# Shaping a minibinder for an SDR family oxidoreductase

The target is an SDR family NAD(P)-dependent oxidoreductase from Chloroflexota: MIDERPLREKVILIVGAGRPLGRVLALGFARAGAKLALHDLSPIHLDETTAQVQSLGAECRSYTGDIGKGLPCRALISDVLDDWRRLDVLVTCLHASPPAGILELDEWDWTRTLELNLTGPFLLAQAAAPVMIQQGGGTIIFVQAGAPVNPSPALTASQAGLTGLAQAASVDLLPYNIKGYAVDVGDFKDSAEGFDPASADAVQLQELAVFLCSPAAVSHAGQVVRPGVM

The starting design is a 79-residue minibinder: GRKEVIAALIELTYSVMGQEISKKQYLEQLREIKENEGEYAEEFFNSPDYVRIINGPKDNKEFDDLVYRLPALLLRLRQ

This is the structural model for those sequences.
Amino acid sequence: MIDERPLREKVILIVGAGRPLGRVLALGFARAGAKLALHDLSPIHLDETTAQVQSLGAECRSYTGDIGKGLPCRALISDVLDDWRRLDVLVTCLHASPPAGILELDEWDWTRTLELNLTGPFLLAQAAAPVMIQQGGGTIIFVQAGAPVNPSPALTASQAGLTGLAQAASVDLLPYNIKGYAVDVGDFKDSAEGFDPASADAVQLQELAVFLCSPAAVSHAGQVVRPGVM
Amino acid sequence: GRKEVIAALIELTYSVMGQEISKKQYLEQLREIKENEGEYAEEFFNSPDYVRIINGPKDNKEFDDLVYRLPALLLRLRQ
């Protein structure tokens, strides 16, 4: 028998929740019964995700901050803990892709992309892990962007880096019952237009994310997993 | 008007911070807004931080610091 609300009482922080991909995950976790801490760099898009999550009856709060920097990462985890008293799942869902090839990509765009897509996820995992250790476990999900036709070199490098980070987090944190995963969203397009949260791709991603929060997923710890392959 | 131009500048600044647009696109769009609608946000376009960003910061750290400060300025100017 399938539990319809397997994440009830779980507190999930979603970083990048104002973007279509993060919004899809927020909706899936909301339907699974989770309490949601919704973060984005900017408040501009976060209100829509908050409203949609609330319409499903989920308890949520929103947060802003530049998680490309260390102090904001620690502050975010502290604020979530202050508000919710626990943190069960960390989901990072940032995938900047500045449109320039290797010959033209500005160094600042390269550095900023790595901060958002890779350094931030690392810093957040580092800040969350002590909380999860004290709780007796947790889940960390590094969401990778789908493969666009012509990806930025910075996106490509940072996504490969997330694969390595998931492996390293598993080695270091699995002894504390903290499972780290990378999720390759495949052909899922995180573009502004035409995204349908009821699509089969969105549903498969949501089902995968909920599954990764369960003990049954532990054999996948440290691996890259894809929706619909499980 | 003023409200709309300041809102556009706020959105543009967050867009480059989130890398929804590149640094090059950001600078191009800043110049375009100033040329077409600069009179509606003279406080911003005459600010030391804007002048420094457009005329070339010393290095990427200075650019990063300037971009990081702009949301606070723009939010004050909005209200």

The target site combines a helical stretch bearing Trp108, Asp109 and Arg112 with loops that present Arg19, Leu41 through Ile44, Asp66, Lys69, Ala96 through Pro99, and Asp106. All structures and binding effects here are computed, not measured.

Each step edits the binder's best version so far, called the baseline, and is compared with it.

## The binder's loop and neighbouring helices

Where does a variant with Gln19 to Asp, Gln25 to Asn and Tyr68 to Met land relative to the baseline?

Prediction: Far below it. No reliable bound structure emerges, so contacts cannot explain the drop. Binder Gln19 originally hydrogen-bonds to target Asp109, which an aspartate might repel, but the other edits may also contribute.

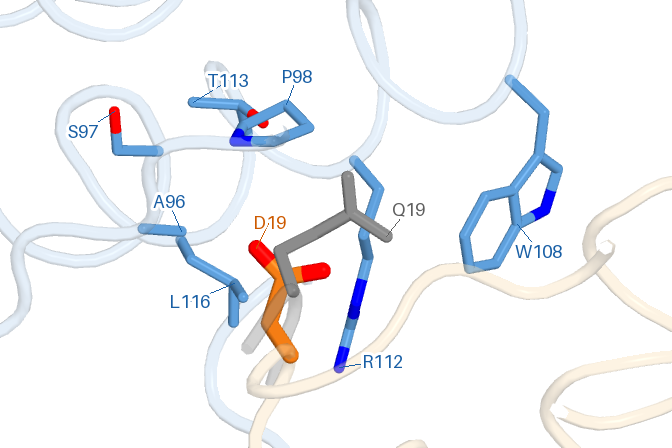
Gln19 to Asp, with the old side chain gray, the new one orange, and target residues including Ala96, Arg112 and Leu116 blue. These views use one predicted model apiece and draw its polar contacts as dashes; a bond that most other predictions lack is treated as absent in the text.

With Tyr14 to Phe and Glu20 to Ser, would the binder lose its grip?

Prediction: No, its grip stays about the same, and the baseline stands. Binder Phe14 keeps the ring against target Ser42 and Pro43 and adds Leu41, while binder Ser20 gives up a salt bridge to target Arg19. The effects may cancel, or both may be small.

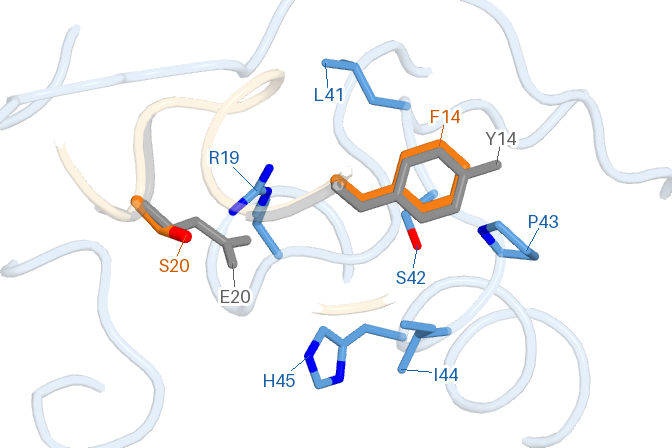
Tyr14 to Phe and Glu20 to Ser, with target Arg19, Leu41, Ser42 and Pro43.

Does binding get worse or better with Gln19 to Gly and Phe63 to Tyr?

Prediction: Better, most likely, and both edits enter the baseline. Binder position 19 trades contacts with target Ala96, Asp109, Arg112 and Leu116 for a backbone-to-backbone hydrogen bond with target Ser97. Glycine's flexibility may allow this fit. The binder's ring at 63 stays on target Trp108, and its Gln25 settles against target Pro99.

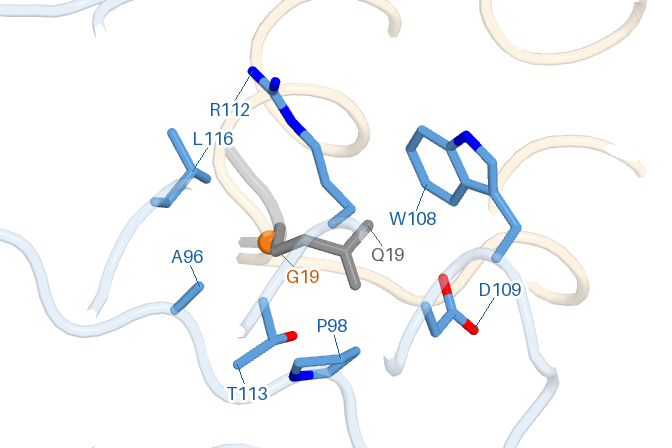
Gln19 to Gly, with target Ala96, Asp109, Arg112 and Leu116.

## Around target Trp108 and Leu41

A quick check on Lys23 to Gln and Tyr63 to Val: gain, loss or wash?

Prediction: Loss. Binder Gln23 keeps a backbone hydrogen bond to target Asp109 but loses lysine's salt bridge to target Asp106 and its contact with target Trp108. Binder Val63 still reaches that tryptophan, with less surface to offer than a ring.

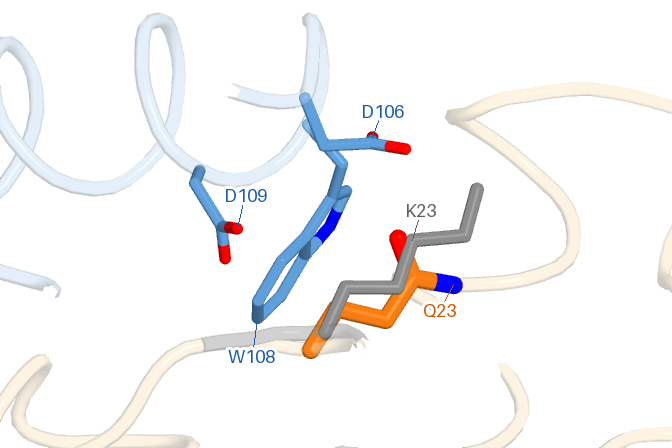
Lys23 to Gln, with target Asp106, Trp108 and Asp109.

In which direction do Gly18 to Asp and Asn60 to Asp push binding?

Prediction: Downward. Binder Asp18 sits near target Asp40, and binder Asp60 near target Asp106 and Glu107. Repulsion at these formerly neutral positions plausibly outweighs a new hydrogen bond from binder Asp60 to the backbone of target Trp108.

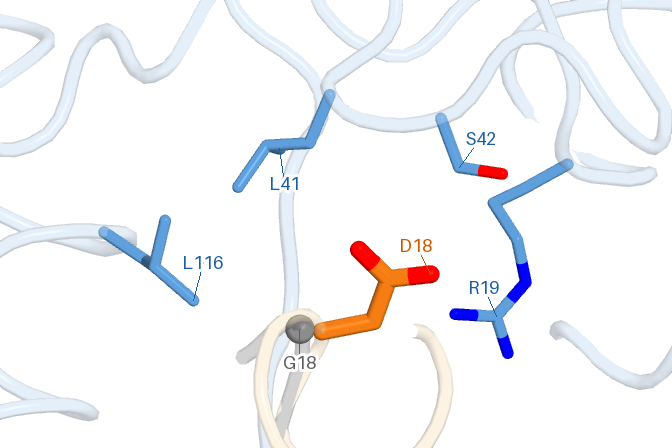
Gly18 to Asp, with target Arg19, Leu41, Ser42 and Leu116.

Where do Tyr14 to Thr, Val16 to Met and Asp64 to Gln leave the design against the baseline?

Prediction: Far below it. Binder Gln64 rests on target Trp108 but lacks aspartate's hydrogen bond to it and salt bridge to target Lys69. The binder's smaller Thr14 loses target Pro43, while its Met16 stays on target Trp108. New contacts from binder Met17 and Asn60 apparently cannot compensate.

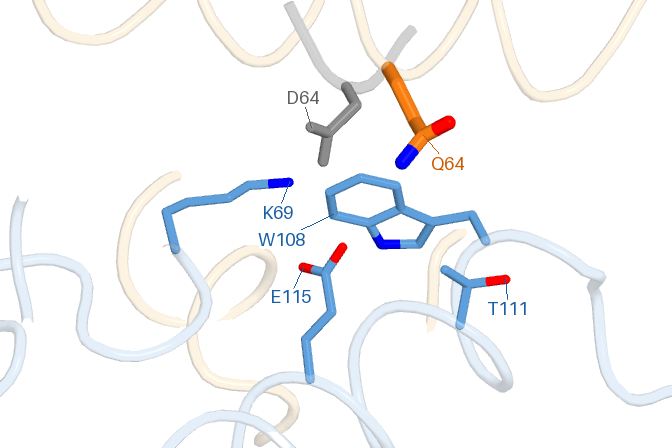
Asp64 to Gln, with target Lys69, Trp108 and Glu115.

Would Val16 to Leu, Gly18 to Lys and Asn60 to Phe loosen the binder's grip?

Prediction: Yes, greatly. The binder's Leu16 and Phe60 maintain contact with target Trp108, and the phenylalanine adds target Thr111. Binder Lys18 engages target Arg19 and Ser42, where glycine only grazes the surface. Binder Lys23 slips off target Trp108, which might reflect crowding, though the contacts do not clearly explain so large a drop.

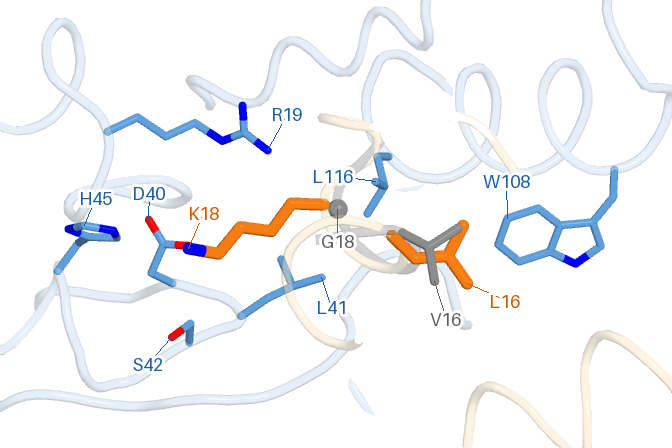
Gly18 to Lys and Val16 to Leu, with target Arg19, Ser42 and Trp108.

Is binding worse or better with Met17 to Arg, Ile21 to Met and Lys23 to Phe?

Prediction: Much worse, most likely. Binder Arg17 loses methionine's contact with target Leu41 and brings a positive charge beside target Arg112. Binder Phe23 still meets target Trp108 but cannot form the salt bridge to target Asp106. Both charge changes are plausible causes, while binder position 21 remains peripheral.

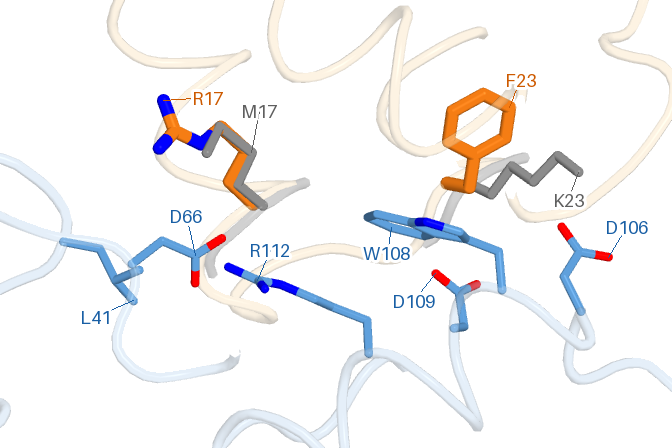
Met17 to Arg and Lys23 to Phe, with target Leu41, Asp106, Trp108 and Arg112.

## Near target Arg19 and Asp106

Ala8 to Glu, Glu20 to Asp and Pro71 to Leu: gain, loss or wash?

Prediction: Gain, and all three edits enter the baseline. Binder Asp20 forms a salt bridge with target Arg19, which the longer glutamate only brushes in the preceding baseline. Binder positions 8 and 71 make no lasting target contact before or after. Replacing a helical proline could still steady the fold, so the credit cannot go to one edit.

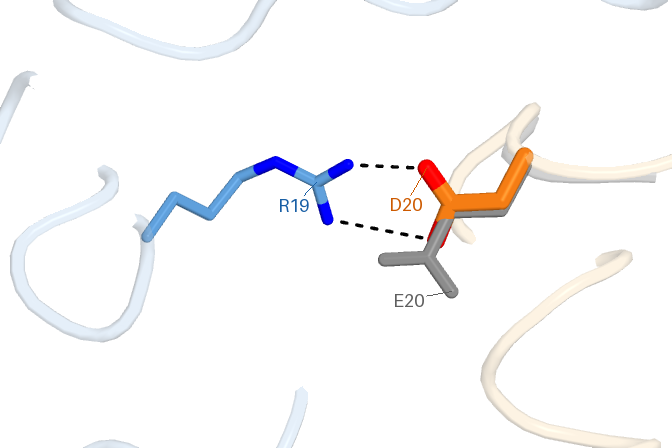
Glu20 to Asp, with target Arg19.

Which way do Ile21 to Val and Lys23 to Arg move binding?

Prediction: Essentially nowhere, so neither is kept. Binder Arg23 reproduces lysine's contacts, including the salt bridge to target Asp106, suggesting that either long, positive side chain serves. Binder Val21, like isoleucine, only skims target Pro98 and Pro99.

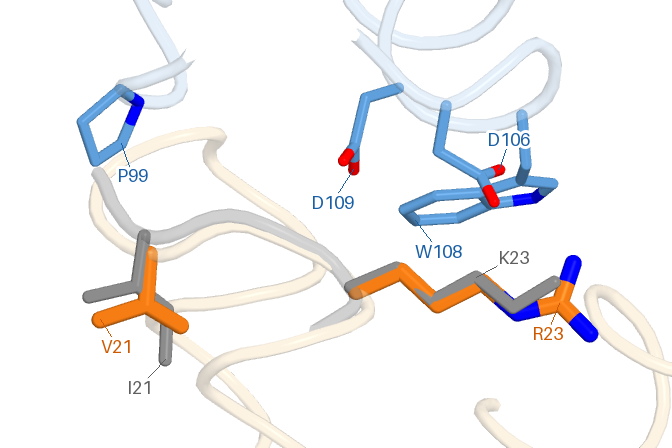
Lys23 to Arg and Ile21 to Val, with target Pro99, Asp106 and Trp108.

## Across the target's loops and helical face

Where does a variant with Gly18 to Asp and Tyr68 to Phe stand against the baseline?

Prediction: Far below it. Binder Asp18 pairs with target Arg19 but again lies near target Asp40. Meanwhile, the binder's Asp20 loses its salt bridge and its Met17 leaves target Leu41. Lacking a hydroxyl, binder Phe68 forfeits the hydrogen bond to target Asp66 and no longer rests against that residue or target Lys69.

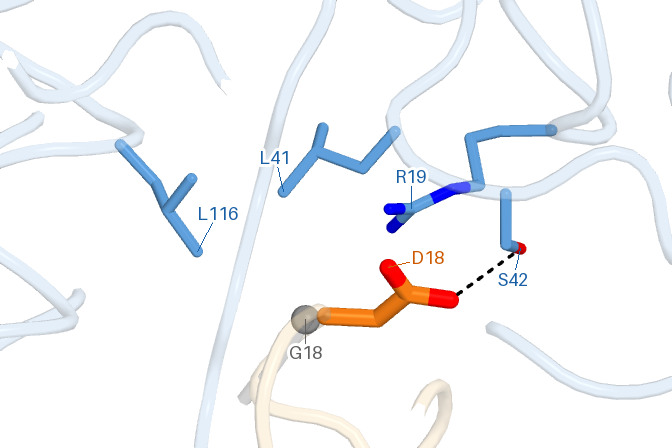
Gly18 to Asp, shown among target Arg19, Leu41, Ser42 and Leu116.

Would the binder lose grip with Tyr14 to Glu, Asn60 to Leu and Asp64 to Ala?

Prediction: Yes, by a wide margin. Binder Glu14 replaces a ring lying across target Leu41, Ser42 and Pro43 with a hydrogen bond to the serine. Binder Ala64 cannot make aspartate's polar links to target Lys69 and Trp108. Although binder Leu60 adds target Thr111, the binder's Met17 and Tyr68 lose touch with target Leu41 and Lys69, respectively.

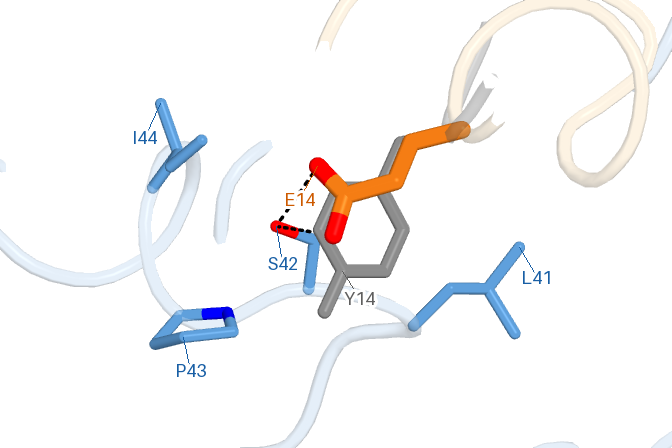
Tyr14 to Glu, with target Leu41, Ser42, Pro43 and Ile44.

Do Met17 to Trp and Gly19 to Ser make binding worse or better?

Prediction: Worse, most likely. Binder Ser19 touches target Pro98 but loses glycine's backbone bond with target Ser97. Binder Trp17 swaps target Leu41 for packing against target Asp66, Trp108 and Arg112. Binder Tyr68 loses its hold on target Asp66 and Lys69, perhaps displaced by the bulky new ring.

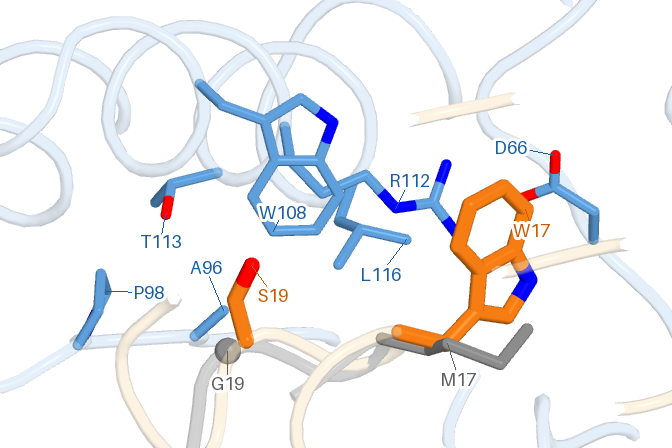
Met17 to Trp and Gly19 to Ser, with target Asp66, Pro98, Trp108 and Arg112.

Are Val16 to Ile and Asp20 to Tyr a gain, a loss or a wash?

Prediction: A loss. Binder Ile16 meets target Trp108 as valine does, while binder Tyr20 leans on target Arg19 without aspartate's salt bridge. The missing charge may matter, but serine was tolerated here in an earlier combination, so added bulk at either position is also a candidate.

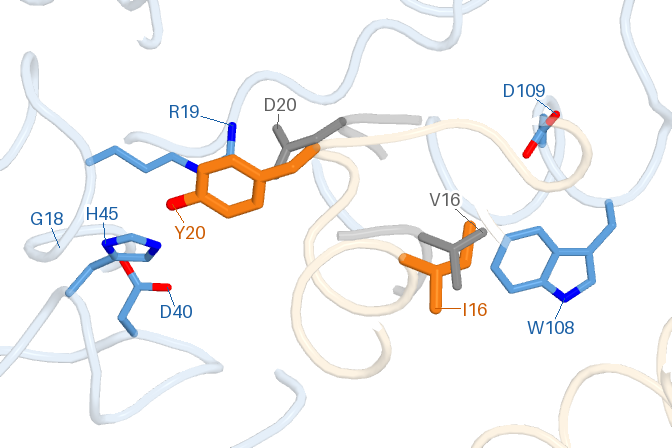
Asp20 to Tyr and Val16 to Ile, with target Arg19 and Trp108.

In which direction do Glu11 to Met and Asn60 to Tyr shift binding?

Prediction: Sharply downward. Binder Met11 preserves the contact with target Ile44. Binder Tyr60 stays on target Trp108 and adds target Arg112, but binder Tyr68 detaches from target Asp66 and Lys69. A large ring may alter how the helix carrying both tyrosines sits.

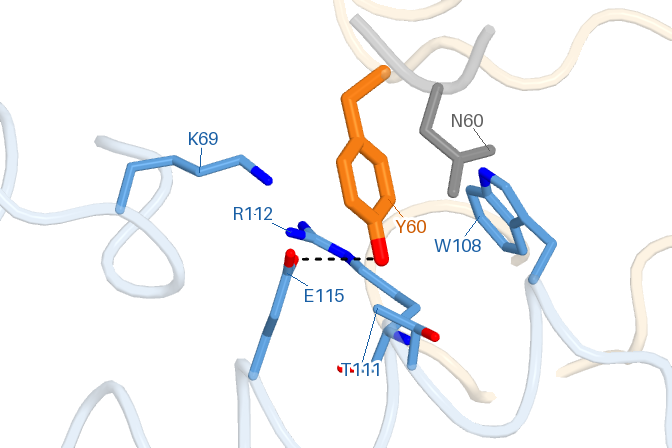
Asn60 to Tyr, with the old binder overlaid on the new pose beside target Lys69, Trp108 and Arg112.

Where do Glu11 to Arg, Lys23 to Ile and Gln25 to Lys place the design relative to the baseline?

Prediction: Below it. Binder Ile23 keeps its neighbours but loses the salt bridge to target Asp106. The binder's Lys25 leaves target Pro99 and its Tyr68 leaves target Lys69, while its Arg11 still meets target Ile44. Extra hydrogen bonds from binder Asn60 seem not to cover these losses.

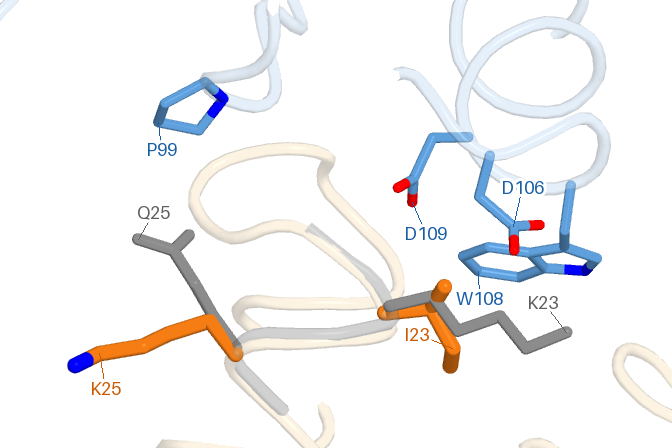
Lys23 to Ile and Gln25 to Lys, with target Pro99, Asp106 and Trp108.

## The whole interface

The best design overall is: GRKEVIAELIELTYSVMGGDISKKQYLEQLREIKENEGEYAEEFFNSPDYVRIINGPKDNKEYDDLVYRLLALLLRLRQ

It carries Ala8 to Glu, Gln19 to Gly, Glu20 to Asp, Phe63 to Tyr and Pro71 to Leu. Its interface is modelled with confidence, and it is predicted to bind far better than the start.

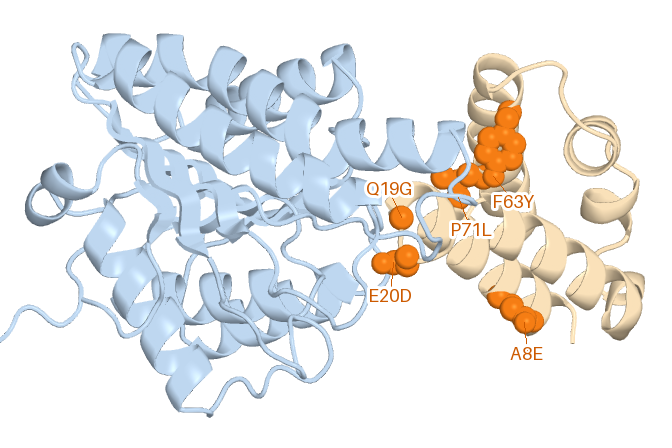
The final complex, with the target pale blue, the binder pale orange and side chains that differ from the start as orange spheres.

What does this target want from a binder?

Because every step combines edits, preferences at single positions are inferences. The predictions favor matched charges: binder Asp20 with target Arg19, binder Lys23 or Arg23 with target Asp106, and binder Asp64 with target Lys69. They also favor glycine at binder positions 18 and 19, the latter bonding to the backbone of target Ser97.

For packing, they favor the binder's Val16, Asn60 and Tyr63 around target Trp108, an aromatic ring at binder position 14 across target Leu41 through Pro43, and binder Met17 against target Leu41. Binder Tyr68 supplies a ring and hydroxyl for target Asp66, and binder Gln25 rests on target Pro99.

The predictions argue against acids near target Asp40, Asp106 or Glu107, positive charge beside target Arg112, a neutral residue at binder position 23, and added bulk at binder positions 17, 18 and 60, where new contacts often come with losses elsewhere.